Designing a minibinder against an IrrE N-terminal-like protein

The target was the IrrE N-terminal-like domain-containing protein from Peptoanaerobacter stomatis.

Target sequence: MRKEKQAVIELIKKYKTTNVYELCDCLNIDVSFSNIGQLRGFYRYLKRNYFIVINKNLSEKRREFVCAHELGHLILHKDENRILMDTNIHIPNRLENEANRFAIYLIFESLEKWQLRDYTNNELSCITGIPLKYLNELNF

Starting binder: SAEEAFRLVIQAAALINLGFDPDDVAESFLEEIEGIEDEELREILQELVRLAVRMKKKGASAEEIMAAVNRRFREFMERRAQ

Every structure and binding outcome here was computed, and none was measured.

Where L8M+Q11L+A14G+V25L was introduced, predicted affinity fell sharply from that of the starting binder, which remained the running best. The binder's Q11 and A14, in helix 1, had rested against the target's F42, while L8 and V25 only grazed the target. The candidate could not be placed reliably. Glycine removes a methyl group and tends to destabilize helices, but no single mutation could be blamed.

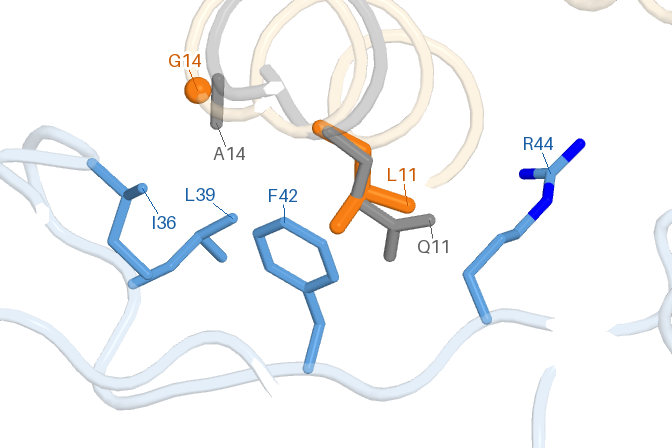
Q11L and A14G near the target's I36, L39, F42 and R44, with old side chains gray, new ones orange and target residues blue. Here and below, any dashes link polar atoms that lie close in one sampled model; the text follows the consensus of the predictions, so the two can differ.

The next candidate carried L18F alone, and its predicted affinity dropped steeply. Leucine at this helix 1 position had packed against S32, S34 and V53 on the target's strands. With phenylalanine, no convincing complex emerged, suggesting that the site had little room for a rigid ring.

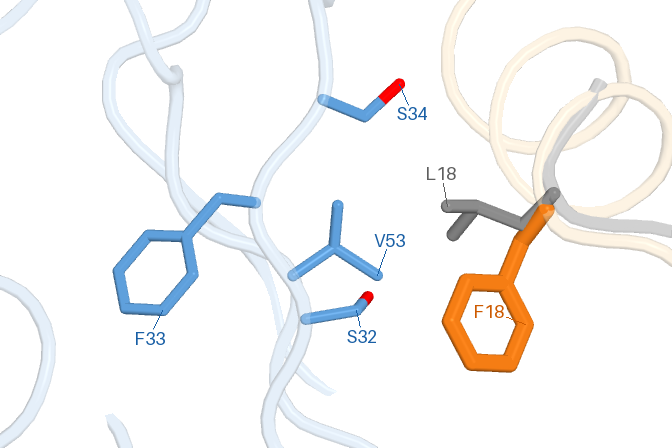
L18F beside the target's S32, F33, S34 and V53.

Checked against the running best, M66Q came out level in predicted affinity and was not kept. The methionine, in helix 4, had brushed the target's N35 and I36, and glutamine formed a hydrogen bond to the N35 backbone. An exposed hydrogen bond may gain little, since both partners could otherwise bond to water.

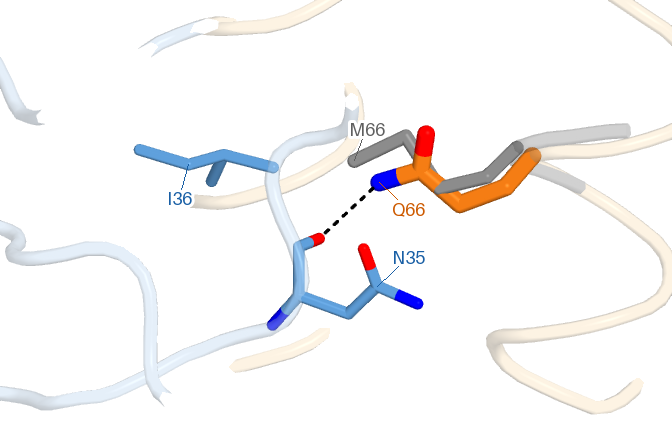
M66Q beside the target's N35 and I36.

With A5P+R7Q+S28E+G35R, predicted affinity climbed, and this became the running best. In helix 2, S28 had hydrogen-bonded to the target's R44, whereas E28 lay against its L46. The binder's Q11 gained a hydrogen bond to R44, and its L15 reached L46. Q7 covered the target's L39 as arginine had, while P5 and R35 only skimmed the target's N88 and T87. The gain may have come from the rearrangement around R44 and L46, though the credit belonged to the whole set.

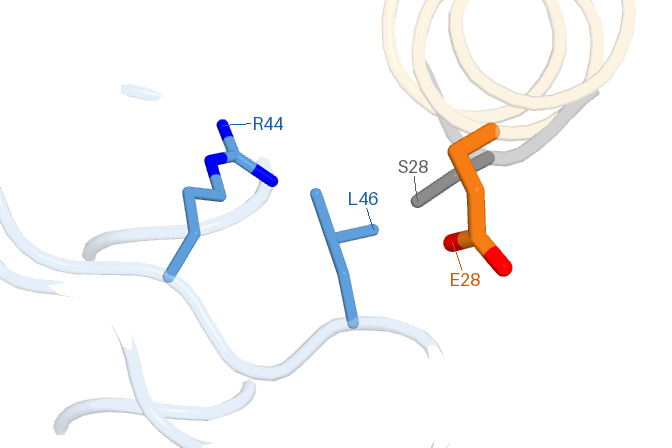
S28E beside the target's R44 and L46.

The binder was then modified by A52S, and predicted affinity held steady. Neither alanine nor serine at this helix 3 position made lasting contact with the target, so the added hydroxyl apparently had nothing to offer the interface. The mutation was left behind.

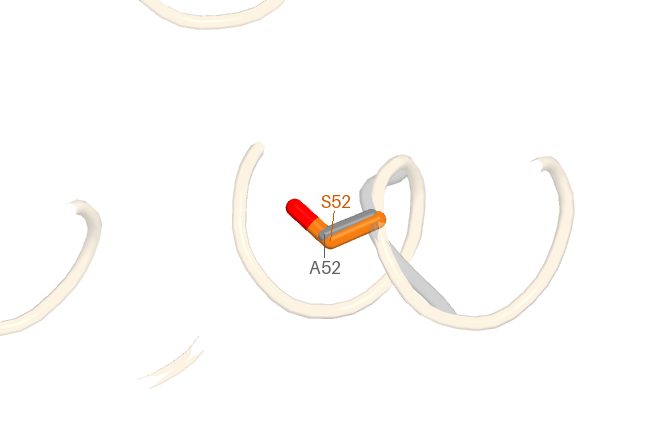
A52S, with no target residue near enough to draw.

Mutation L15F registered a rise in predicted affinity and was carried forward. From the middle of helix 1, leucine had touched the target's F42 and L46. Phenylalanine kept both and also reached R44, F51 and V53, probably because a flat ring covered this largely hydrophobic surface more completely. Elsewhere, the binder's E4 gained a hydrogen bond to the backbone of the target's H90, and its M66 settled against the target's I36.

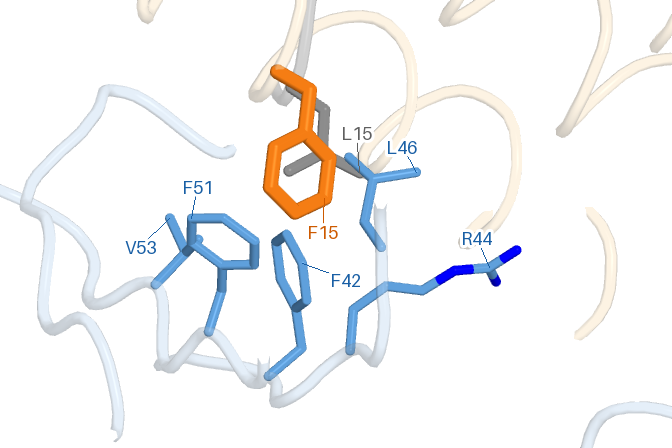
L15F among the target's F42, R44, L46, F51 and V53.

Where Q7K+F15L+R35E+E63Q was made, predicted affinity fell far below the running best. The restored leucine held only the target's L46, and Q63 in helix 4 lost the salt bridge that E63 had made with the target's K56. K7 still lay on the target's L39, but E35 made no stable contact. The binder's E4 also loosened its hold on H90, and its F20 left L46. Losing the ring was a likely contributor, given its benefit alone.

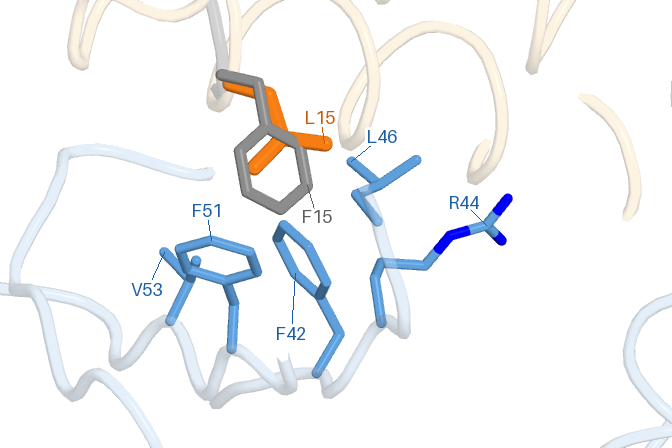
F15L among the target's F42, R44, L46, F51 and V53.

The binder next received E4D, and predicted affinity was essentially unchanged, so glutamate stayed. Near the start of helix 1, E4 had packed against the target's H90 and hydrogen-bonded to both its side chain and backbone. The shorter aspartate kept only the side-chain bond, which suggested that the other contacts were dispensable.

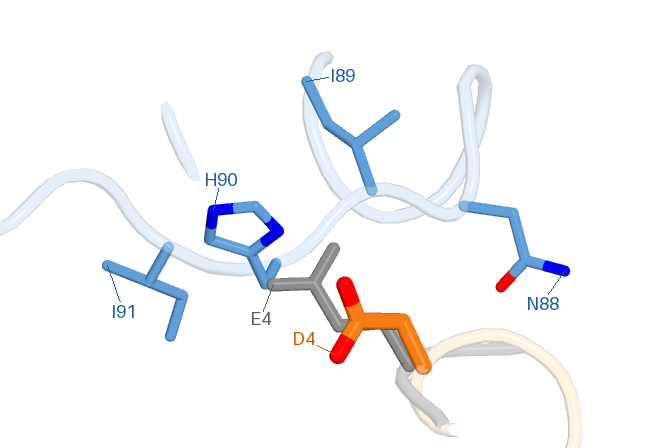
E4D beside the target's N88, I89, H90 and I91.

On comparison, Q11T showed a large loss of predicted affinity. Glutamine had both packed against the target's F42 and hydrogen-bonded to its R44. Threonine kept the packing but lost the bond, and the binder's E4 lost its backbone bond to H90. Threonine was probably too short to reach the arginine, and its branched side chain also suits a helix less well.

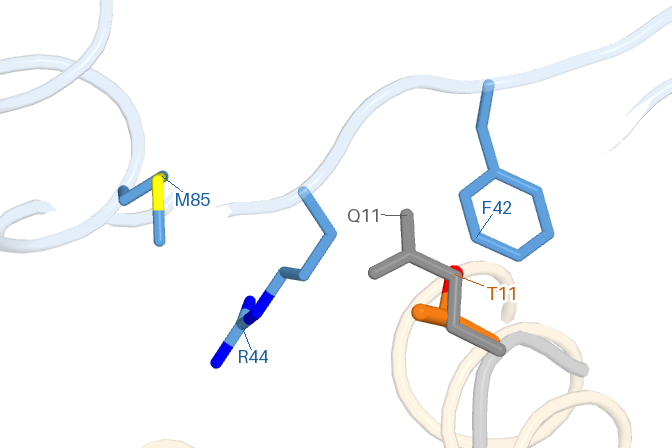
Q11T beside the target's F42, R44 and M85.

With Q11M+E32K+I36L+E63Q, predicted affinity again fell a long way. Methionine lay against the target's F42 and R44 but could not replace glutamine's hydrogen bond. In helix 2, E32 had formed a salt bridge with R44; lysine put a positive charge beside that arginine, although it found a partner in the target's D86. Q63 gave up the K56 bridge, and the binder's loop position 36 stayed clear of the target. The binder's F29 also came off R44, and its M66 off the target's I36. Disruption around R44 seemed a plausible cause, though it was not isolated.

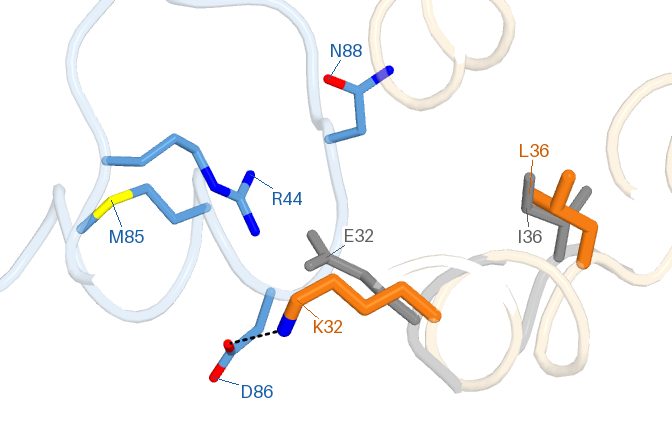
E32K and I36L, with the target's R44, M85, D86 and N88.

It was E4Q+I10V+F15W+F29Y that changed the binder next, and predicted affinity dropped heavily. Much of the interface looked intact: V10 still met the target's I36 and L39, tryptophan covered the same residues as phenylalanine, and Y29 added a hydrogen bond to the target's R44. However, Q4 no longer engaged H90, and the binder's Q11 lost its own bond to R44. The bulkier aromatics may have crowded that arginine, but the contacts did not single out a cause.

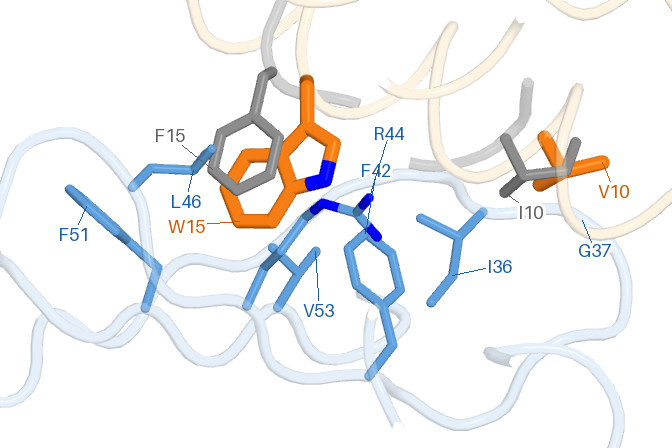
F15W and I10V, with the target's I36, G37, F42, R44, L46, F51 and V53.

The check on F6Y+Q7L+I10L+F15L showed lower predicted affinity, a more moderate loss. Position 6 stayed out of the interface. L7 and L10 both lay against the target's Q38 and L39, with L10 leaving its I36. The binder's E3, L8 and A14 gained contacts with the target's Q38, I89 and I36, respectively. Yet L15 reached only F42 and L46, and the scattered additions apparently did not make up for the reduced central packing.

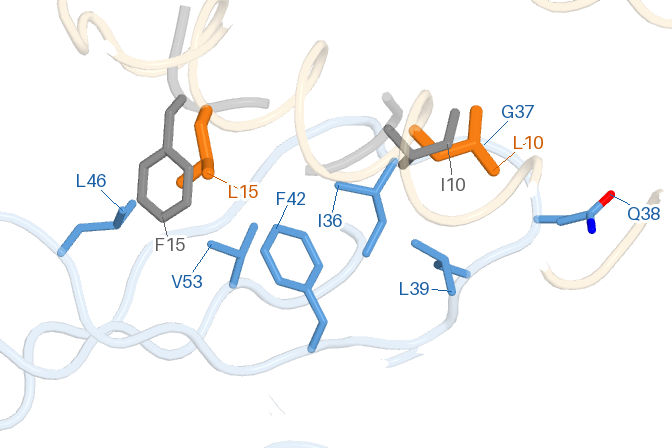
F15L and I10L, with the target's I36, G37, Q38, L39, F42, L46 and V53.

Where L8M was made alone, predicted affinity was preserved, and the running best stood. Leucine had only grazed the target's R44, M85 and N88, and methionine grazed just N88. This marginal position appeared to accept either side chain, making L8M an unlikely sole cause of the first candidate's loss.

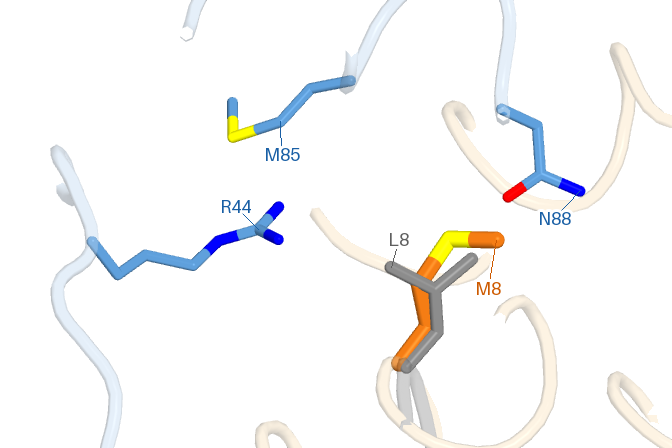
L8M near the target's R44, M85 and N88.

The binder was then altered by E63D, and predicted affinity rose, giving a new running best. Glutamate had formed a salt bridge with the target's K56, whereas aspartate hydrogen-bonded to its N35. A shorter acid has less flexibility to lose on binding, which may have favored this contact over a bridge between long, mobile side chains. The K56 bridge was evidently not essential.

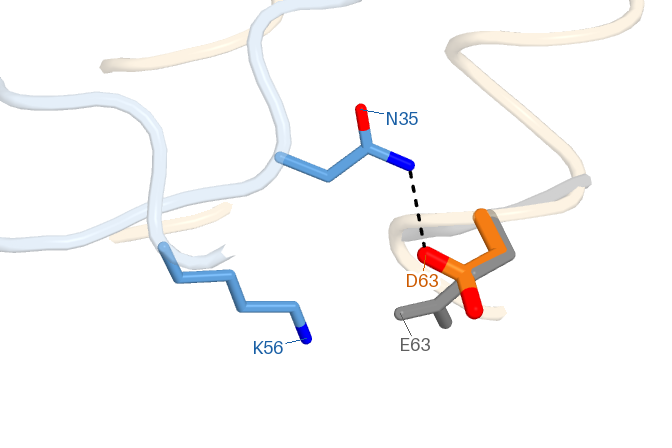
E63D beside the target's N35 and K56.

For P5A+F15L+R35G+D63E, all returns to starting residues, the reading was a steep fall in predicted affinity. In the running best, P5 had packed against the target's N88 and R35 had formed a salt bridge with its D86; alanine and glycine did neither. L15 touched only the target's F42, and E63 went back from N35 to K56. The result agreed with the individual gains from F15 and D63, but left the separate worth of P5 and R35 unknown.

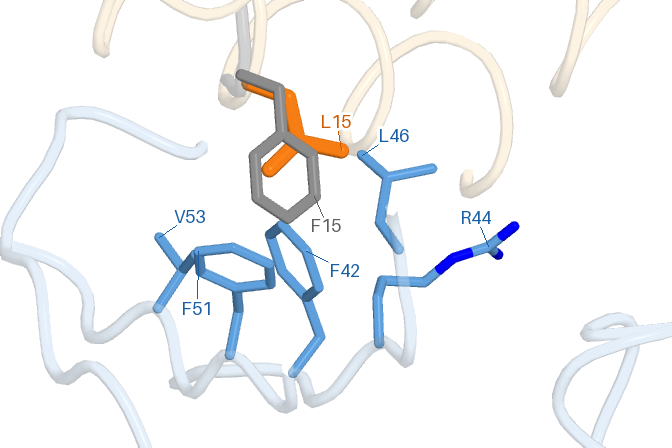
F15L among the target's F42, R44, L46, F51 and V53.

With E4S+Q11L+F15L+F20E, predicted affinity fell markedly, and the binder shifted on the target. S4 lost the target's H90, L11 packed against L39, F42 and T87 without bonding to R44, and L15 met only F42 and R44. In the loop after helix 1, F20 had covered the target's L46 and F51; glutamate kept L46 and bridged to R44 but left F51. The binder's L18 also came away from the target's S32 and S34. New contacts formed along helix 1, but seemingly could not replace the aromatic packing and hydrogen bonds.

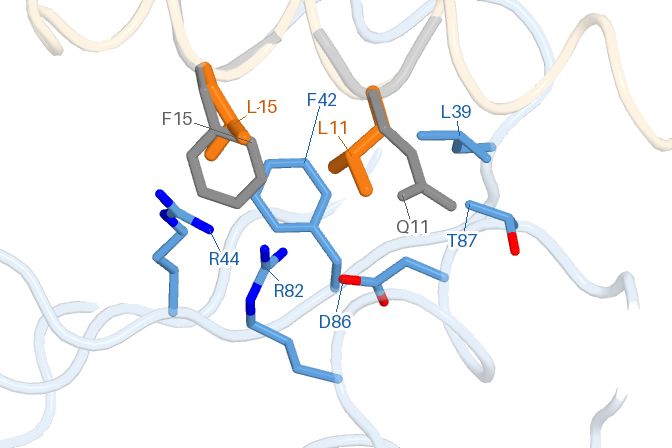
F15L and Q11L, with the old binder laid onto the new pose, near the target's L39, F42, R44, R82, D86 and T87.

The binder then took E4R+F15Y+F20K+E32K, and predicted affinity dropped drastically, with no dependable binding arrangement. The original residues had engaged the target's H90, its hydrophobic patch and R44. Added positive charge near the target's R44 and K47 could have been repulsive, and tyrosine's hydroxyl may have been awkward to bury, but these effects could not be separated.

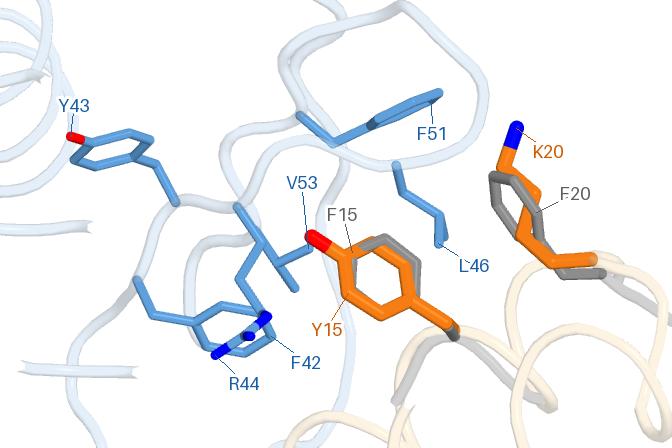
F15Y and F20K, with the target's F42, Y43, R44, L46, F51 and V53.

Assessed alone, N70R lowered predicted affinity. The asparagine in helix 4 had lightly touched the target's G37 and Q38, while arginine packed against G37 without finding a charge partner. The contacts did not explain the loss.

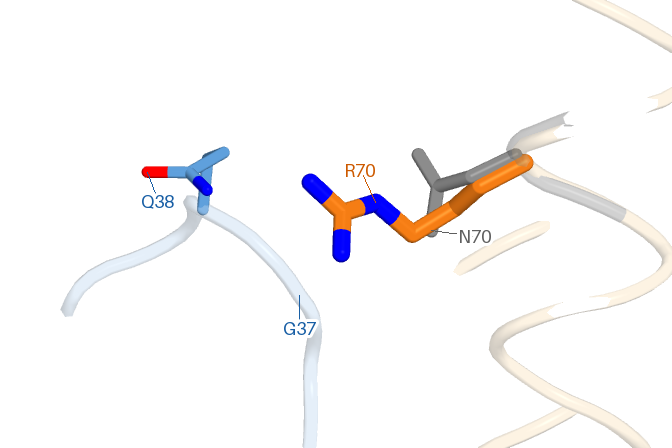
N70R beside the target's G37 and Q38.

The best design overall was therefore the E63D candidate, which carried A5P+R7Q+L15F+S28E+G35R+E63D. It had a confidently modelled interface and far better predicted binding than the starting binder.

Final binder: SAEEPFQLVIQAAAFINLGFDPDDVAEEFLEEIERIEDEELREILQELVRLAVRMKKKGASADEIMAAVNRRFREFMERRAQ

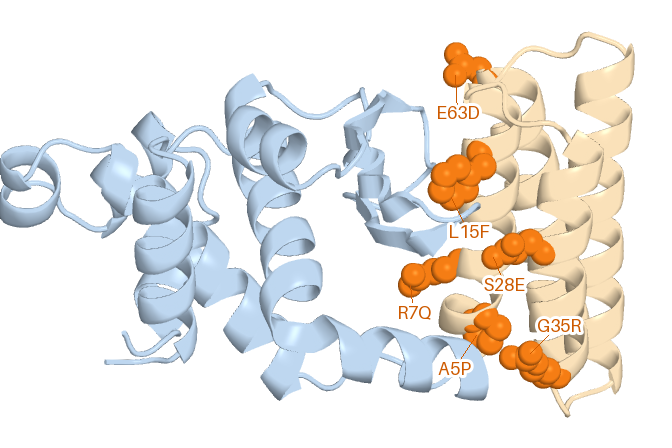
The final complex, with the target pale blue, the binder pale orange and side chains that differ from the start shown as orange spheres.

The predictions favored a binder that covered the target's F42, L46, F51 and V53 with well-fitted hydrophobic side chains. Phenylalanine at binder position 15 was the centerpiece, flanked by A14, L18 and F20, with Q7 and I10 resting on the target's L39. Size mattered locally: a ring helped at 15 but was strongly disfavored at 18. Tryptophan and tyrosine at 15 appeared only in combinations, both of which fared poorly.

Around the target's R44, the predictions favored a long hydrogen-bonding side chain at binder position 11, best supplied by glutamine. In the final model, the binder's E28 and E32 formed salt bridges with that arginine and F29 packed against it. At the edges, the favored residues were an acid at binder position 4 for the target's H90 and aspartate at 63 for its N35; the binder's R35 paired with the target's D86, though its value was never tested alone. Binder positions 8, 52 and 66 tolerated the single mutations tried. The predictions argued against shortening Q11, enlarging L18, returning to leucine at 15, placing arginine at 70 and, on the weaker evidence of combined mutations, bringing positive charge close to the target's R44.